Scientist: The binder covers a run of strands and loops on a DUF427 domain-containing protein from Chloroflexota, a surface of aromatic and aliphatic side chains with several charged ones nearby.

The target sequence is: MVKLESDSSKPKVSIEYPNITITIEFAGVVVASTSRAIKVTATGMHSEYYIPSQDIKMQFLYPMHYSIWSKDNGKVTFWTLRIRGREAEAAAWSYFNPSPACRVIKDYISFEPISVDKYSLSA

The starting minibinder, 68 residues long, is: MKYYIDNIENMSEEEFKRAFRIAFRFLKRRFPELSDKEVLRSLKSGYEEQNEENGFADYSDFFEELLR

Predicted structure:
């Protein structure tokens, strides 16, 4: 089945280590602050910043009980951000078992900018 | 491309619809060059494949709602 399945249909992935600081705020709390975010860009997709869990106040992230997956793009799990009665459902995601090309973001978390109160990037 | 939602066999109808909406919104934002119909097709085909052996509920009205 070589000619019917083509690797050229897979998205090309770019991994960058930008020299920036990302700060994320929700409900008056700085939930994440990192200078070691990884920027992931794949063909046809928006760039996403992935933050190591060590730089996140994980006590405010609650894993959701489902995930989505594709053969080409891996398995994504979602997190709900909850602080003092405020909740942002599925405000963050992580790859459970990333493809070999994206192995560096295993256990890193990306946040949805419009779901938080502040999403700041500074060089 | 085809996306699947894990753990759907343990979901109520309302839980499934909620998970599907979250997945739909996520994929729309992630793949800006895909139309809403293309994103829906990706998730529908995954759902239909996952449930072929067990039959699948008729969610046609719900799917149409997502495109409005």
């Amino acid at each position: 089945m070589v000619k019917l399945e083509s690797d050229s249909s897979k998205p090309k992935v770019s991994i960058e280590y930008p020299n920036i600081t990302i700060t994320i705020e929700f409900a008056g709390v700085v939930v994440a602050s990192t200078s070691r975010a990884i920027k992931v860009t794949a063909t046809g997709m928006h760039s996403e910043y992935y933050i190591p869990s060590q730089d996140i106040k994980m006590q405010f992230l609650y894993p959701m009980h489902y995930s989505i997956w594709s053969k080409d793009n891996g398995k994504v799990t979602f997190w709900t951000l909850r602080i003092r009665g405020r909740e942002a459902e599925a405000a963050a995601w992580s790859y459970f078992n990333p493809s070999p090309a994206c192995r560096v973001i295993k256990d890193y978390i990306s946040f949805e900018p419009i779901s938080v109160d502040k999403y700041s990037l500074s060089a | 491309m085809k996306y699947y939602i894990d753990n759907i066999e343990n979901m109520s109808e309302e839980e499934f619809k909620r998970a599907f909406r979250i997945a739909f919104r996520f994929l729309k934002r992630r793949f800006p060059e895909l139309s809403d119909k293309e994103v829906l097709r990706s998730l529908k085909s995954g759902y239909e494949e996952q449930n072929e052996e067990n039959g699948f509920a008729d969610y046609s009205d719900f799917f149409e709602e997502l495109l409005r």

How do they meet?

Colleague: The binder's opening loop pairs its backbone with target S67 and W69. Its first helix lies across target Y66, I68, F78 and W93, and the following loop reaches target M45 and H46. All the structures and binding outcomes here are predicted, not measured.

Scientist: Tell me what I to L at position 22 with F to K at position 31 does to affinity. Binder I22, in the first helix, touches target Y66, F78, E89 and A90; F31, in the following loop, touches target M45.

Colleague: It lowers predicted affinity. Binder L22 loses target F78, and K31 only grazes target M45 and N73. Both changes thin the hydrophobic contact, so either could be responsible.

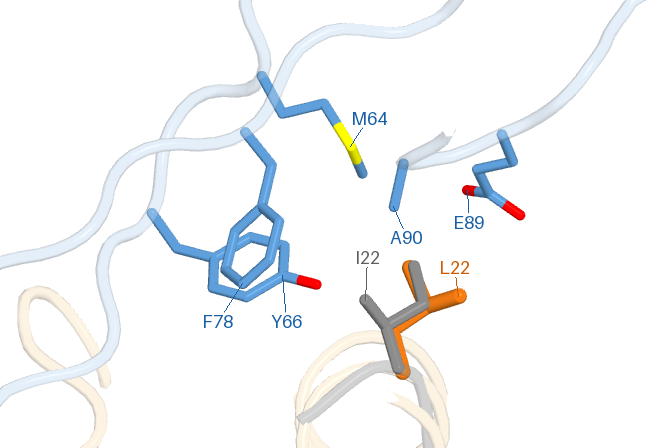
I to L at position 22, with the old side chain gray, the new one orange, and target M64, Y66, F78, E89 and A90 blue. Each close-up shows one of several predicted models, with close polar atoms joined by dashes; a bond that most other predictions lack is treated as absent in the text.

Scientist: Binder F26, on the same helix, sits against target I68, V76, F78 and W93. Does F to W at position 26 strengthen the hold?

Colleague: No, predicted binding stays roughly where it was. Tryptophan meets the same residues, so the patch seems to accept a larger ring without rewarding it. The starting design remains the current lead.

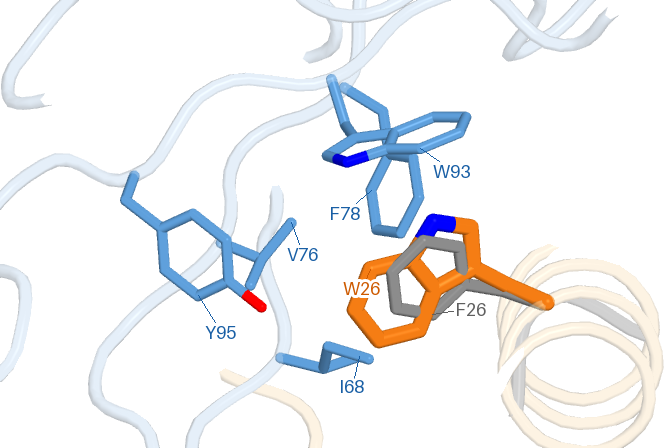
F to W at position 26, beside target I68, V76, F78, W93 and Y95.

Scientist: In the opening loop, binder I5 rests on target Y66. How does I to V at position 5 alter recognition?

Colleague: Predicted recognition worsens. Valine loses target Y66 and merely brushes S67 and I68. Being a carbon shorter, it may lack the reach.

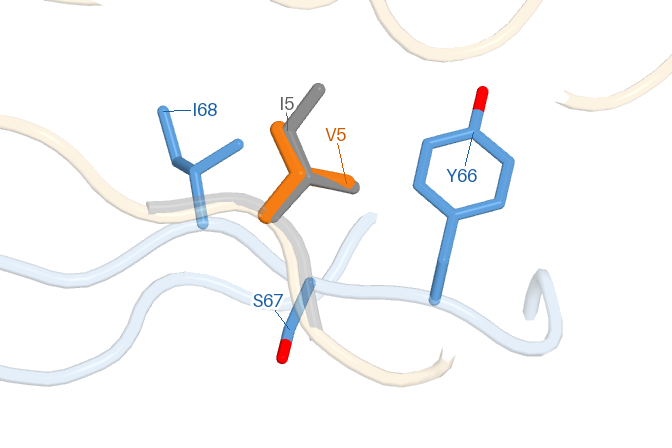
I to V at position 5, beside target Y66, S67 and I68.

Scientist: Does F to L at position 26, replacing the ring against target I68, V76, F78 and W93, make the binder stick better?

Colleague: No, predicted binding is far worse. Leucine keeps only target F78, which suggests that spanning this patch takes a broad side chain as well as a hydrophobic one.

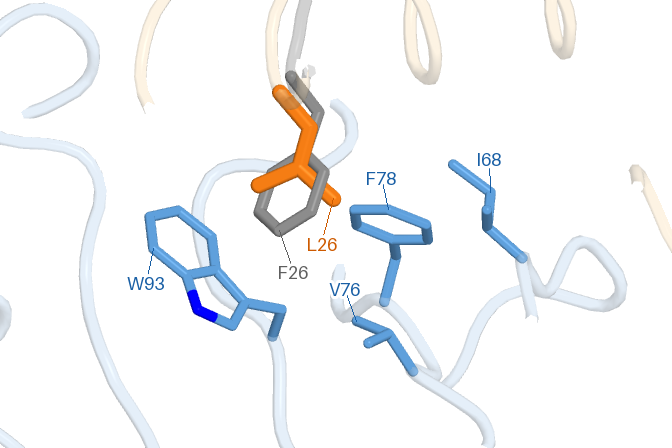
F to L at position 26, among target I68, V76, F78 and W93.

Scientist: Binder A23, in the first helix, touches target I68, and binder F31 touches target M45. Does A to H at position 23 with F to L at position 31 cost us anything?

Colleague: Yes, a great deal of predicted binding. Histidine touches target I68 and F78, and leucine keeps M45, but binder I22 loses target Y66 and binder F26 loses target I68. Histidine may crowd its neighbours, though this variant cannot separate the mutations.

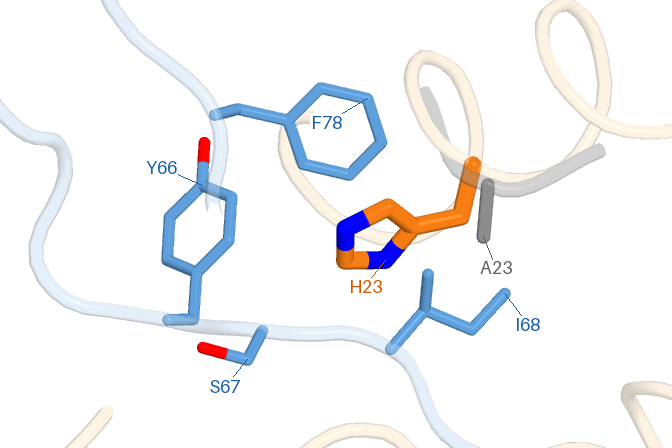
A to H at position 23, near target Y66, S67, I68 and F78.

Scientist: Tell me what I to L at position 22 with F to T at position 26 does to affinity. The old residues share target F78 and together cover the patch from Y66 to W93.

Colleague: It sharply lowers predicted affinity. Leucine retains only target Y66 and A90, and threonine scarcely reaches F78. Losing the ring probably matters, as with leucine at 26, but position 22 may contribute.

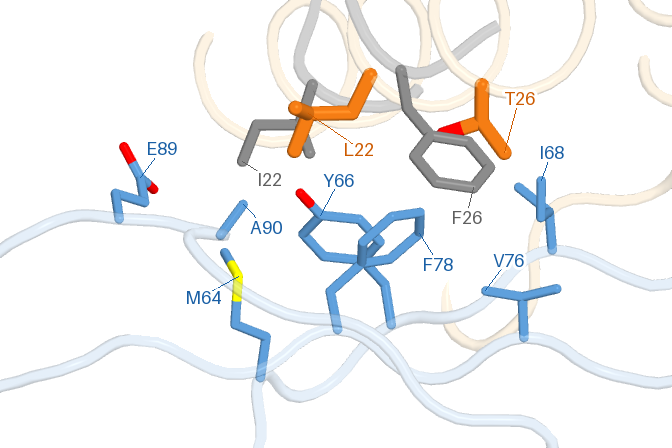
I to L at position 22 and F to T at position 26, with target Y66, I68, V76, F78, E89 and A90.

Scientist: Does F to P at position 26, again replacing the ring on target I68, V76, F78 and W93, strengthen the hold?

Colleague: No, modelled binding gets much weaker. Proline reaches only target F78. It lacks the broad aromatic face and, having no backbone NH to donate, may also strain the helix.

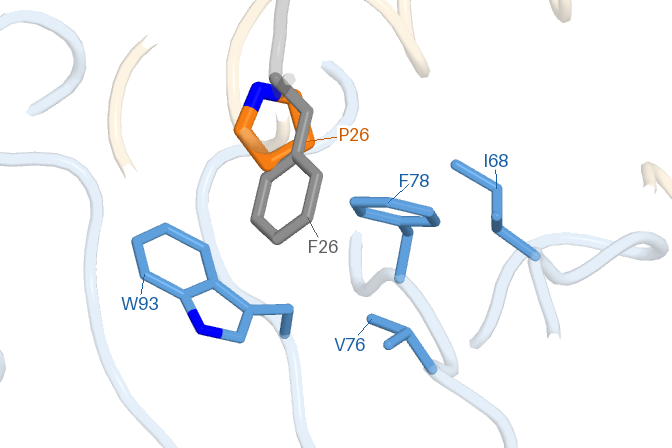
F to P at position 26, among target I68, V76, F78 and W93.

Scientist: Binder Y3, in the opening loop, lies against target I68, W69 and S70 and hydrogen bonds to N73. How does Y to W at position 3, with F to W at position 26 on the hydrophobic patch, alter recognition?

Colleague: Predicted recognition improves, and this variant becomes the current lead. Binder W3 gives up the hydrogen bond but extends its packing to target N73 and V76, while binder W26 keeps the old ring's partners. Since W26 alone changes little, the larger ring at 3 likely brings the gain, perhaps in cooperation with it.

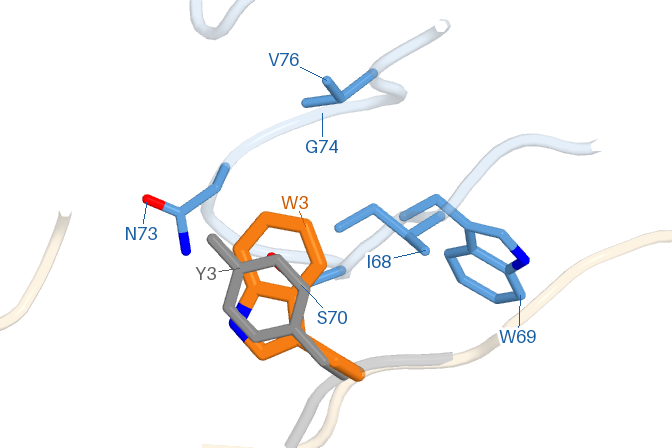
Y to W at position 3, beside target I68, W69, S70, N73, G74 and V76.

Scientist: Binder Y4 pairs backbones with target W69 and leans on it, while binder W26 covers the hydrophobic patch. Does Y to M at position 4 with W to Y at position 26 make it stick better?

Colleague: No, predicted binding is worse. Both positions keep their partners, and tyrosine adds a hydrogen bond to target Y95, but binder R30 loses its salt bridge to target E48. That loss or the reduced aromatic surface could matter; neither mutation is isolated.

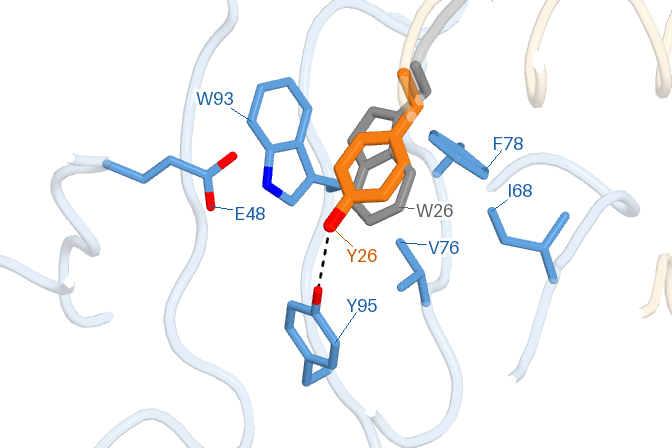
W to Y at position 26, with target E48, I68, V76, F78, W93 and Y95.

Scientist: In the current lead, R30 ends the first helix, touching target M45, E48 and W93 and forming salt bridges with E48 and E112. Does R to Q at position 30 cost us anything?

Colleague: No, it gains predicted binding and joins both tryptophans in the current lead. Glutamine hydrogen bonds to target E48 and pairs backbones with H46. Binder R29 also gains a hydrogen bond to target H46, while losing target E112. The shorter, neutral side chain may let the helix end settle against that target loop.

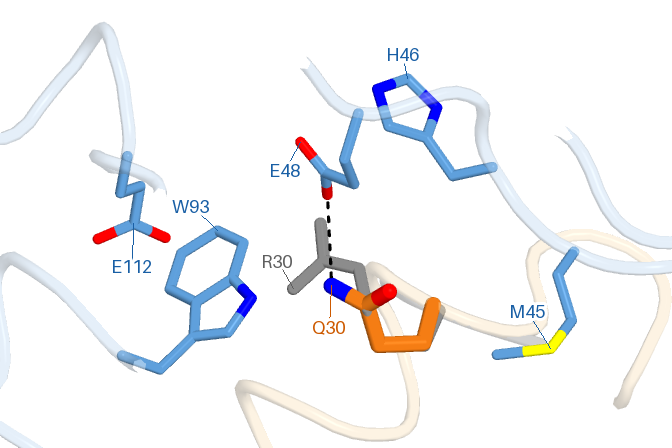
R to Q at position 30, near target M45, H46, E48, W93 and E112.

Scientist: Binder loop residue P32 touches target M45 and H46; L40, in the binder's second helix, has no lasting target contact. Tell me what P to K at position 32 with L to I at position 40 does to affinity.

Colleague: It leaves predicted affinity about unchanged, so neither is kept. Lysine adds packing and a backbone hydrogen bond with target G44, while binder R29 trades target H46 for E112. These shifts may cancel.

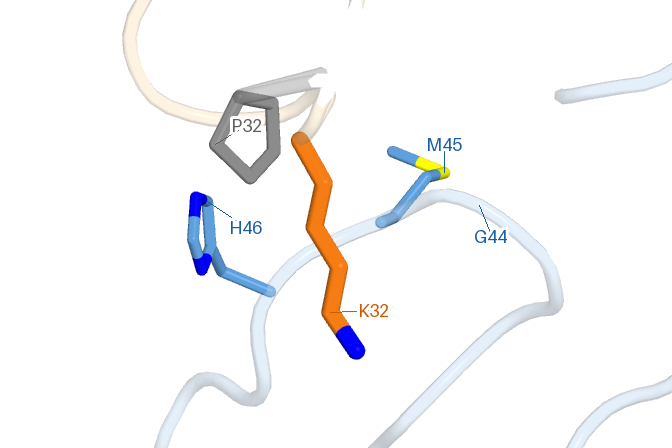
P to K at position 32, beside target G44, M45 and H46.

Scientist: Does P to K at position 32 alone, replacing that proline on target M45 and H46, strengthen the hold?

Colleague: No, predicted binding gets weaker. Lysine again bonds to target G44, but binder R29 loses target H46 without regaining E112, and binder N7 loses its hydrogen bond to the backbone of target H65. Those losses may outweigh the new bond. The contacts do not explain why position 40 makes a difference.

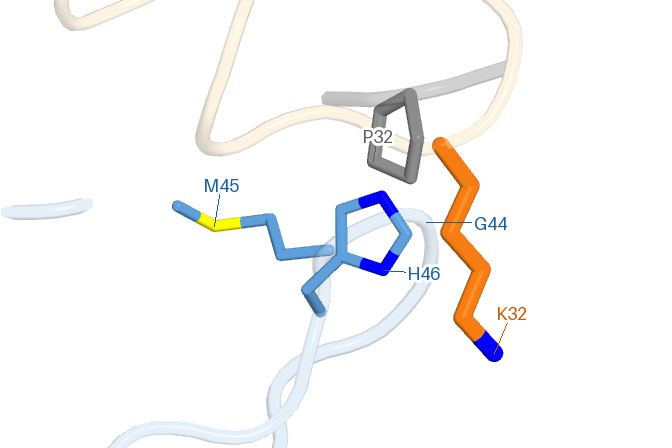
P to K at position 32, with target G44, M45 and H46.

Scientist: How does Y to L at position 4, where the tyrosine lies on target W69 and pairs with its backbone, alter recognition?

Colleague: Modelled recognition worsens. Leucine keeps both interactions, although binder N7 again loses target H65. A flat ring may suit the target's tryptophan better, which would also fit the methionine variant.

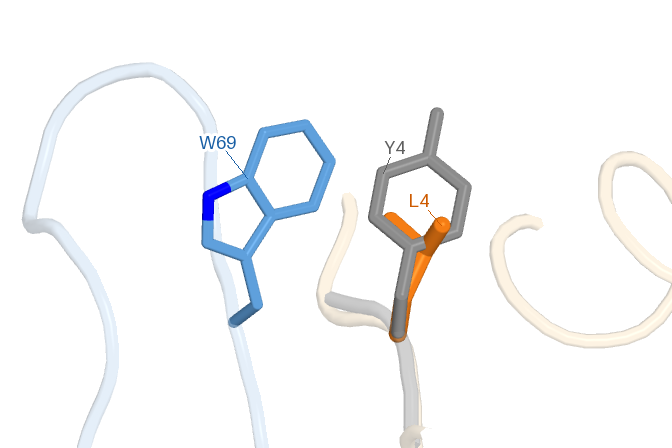
Y to L at position 4, against target W69.

Scientist: Binder loop residues M11 and F31 touch target Y66 and M45, respectively. Does M to V at position 11 with F to Y at position 31 make it stick better?

Colleague: No, binding is predicted to be worse. Tyrosine keeps target M45 and adds G44, but valine has no stable contact, and binder P32 slips off target M45. Valine may be too short to reach target Y66, though either mutation could carry the cost.

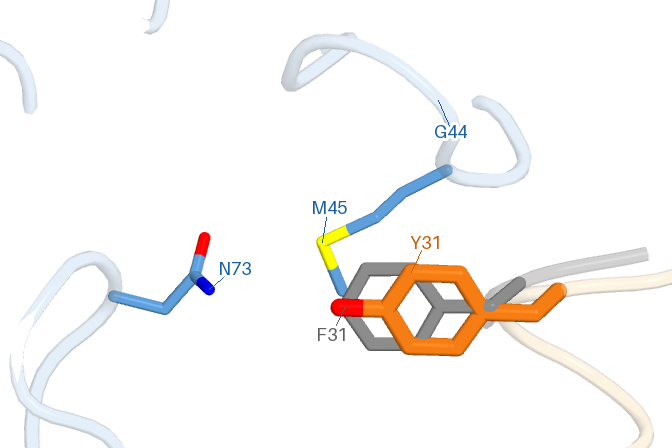
F to Y at position 31, near target G44, M45 and N73.

Scientist: Binder L27, in the first helix, makes no consistent target contact in the current lead. Does L to I at position 27 cost us anything?

Colleague: No cost; predicted binding holds. Isoleucine reaches target I68, perhaps adding little because binder W3, A23 and W26 already cover it. The current lead keeps leucine.

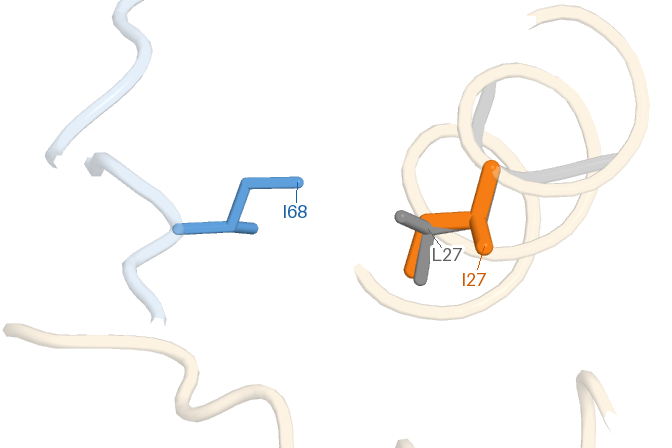
L to I at position 27, beside target I68.

Scientist: Binder D6, in the opening loop, pairs backbones with target S67 and forms a salt bridge with K75. Binder Q30 bonds to target H46 and E48. Tell me what D to E at position 6 with Q to R at position 30 does to affinity.

Colleague: It lowers predicted affinity. Glutamate keeps those links and adds packing against target W69 and K75. Arginine regains its salt bridges, but binder positions 29 and 30 both lose their hydrogen bonds to target H46. Undoing the earlier gain at 30 could explain this, leaving glutamate's effect unclear.

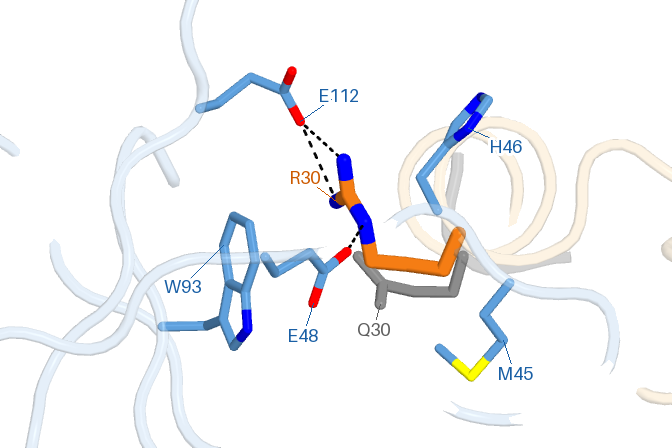
Q to R at position 30, near target M45, H46, E48, W93 and E112.

Scientist: On the first helix, binder R18 forms a salt bridge with target E89, and binder R29 forms one with target E48 while bonding to H46. Does R to Y at both position 18 and position 29 strengthen the hold?

Colleague: No, predicted binding gets weaker. Binder Y18 hydrogen bonds to target E89 and reaches M64 and Y66; binder Y29 keeps target H46 and reaches W93 and P113. The added packing apparently cannot replace the salt bridges, though each mutation's share is unknown.

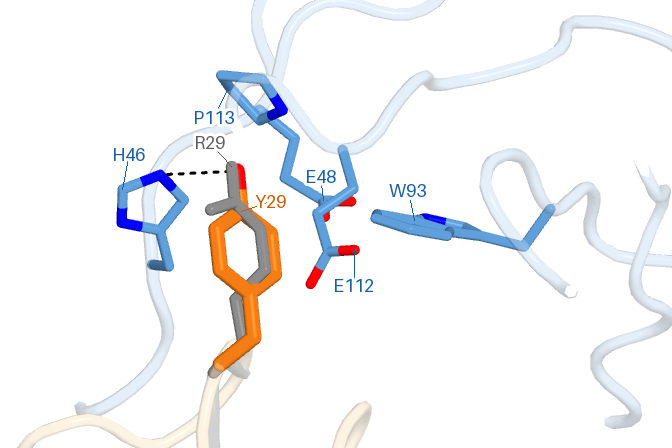
R to Y at position 29, with target H46, E48, W93, E112 and P113.

Scientist: Which design comes out best overall?

Colleague: The one carrying Y to W at position 3, F to W at position 26 and R to Q at position 30. It is predicted to bind far better than the start, with a confidently modelled interface.

Its sequence is: MKWYIDNIENMSEEEFKRAFRIAFRWLKRQFPELSDKEVLRSLKSGYEEQNEENGFADYSDFFEELLR

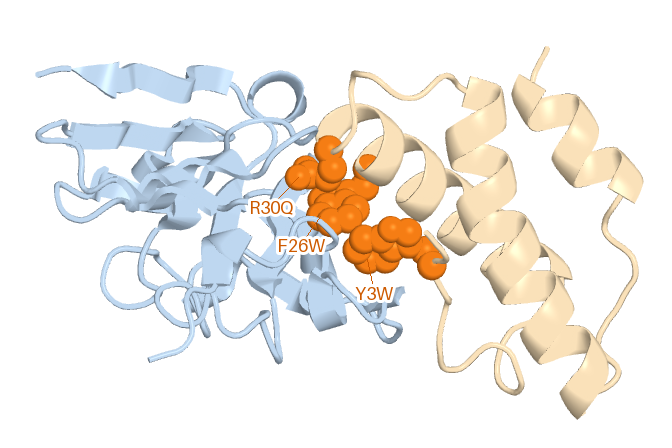
The whole final complex, with the target pale blue, the binder pale orange and the side chains that differ from the start as orange spheres.

Scientist: So what does this target want from a binder?

Colleague: The predictions favor broad aromatic side chains over the hydrophobic strands: tryptophan at binder position 3, phenylalanine or tryptophan at 26, and tyrosine at 4, in a loop whose backbone pairs with target S67 and W69. Around them, they favor keeping binder I5 and, less certainly, M11, I22, F31, P32 and a small A23. Near the acidic residues, they favor glutamine at 30 for target H46 and E48, and probably arginines at 18 and 29 for target E89 and E48.

Above all, they argue against a smaller, nonaromatic residue at 26. They also caution against shortening position 5, removing the ring at 4 or replacing both of those arginines, and possibly against bulk at 23. An added contact is not enough by itself, since several variants gain one, lose others nearby and are predicted to bind worse.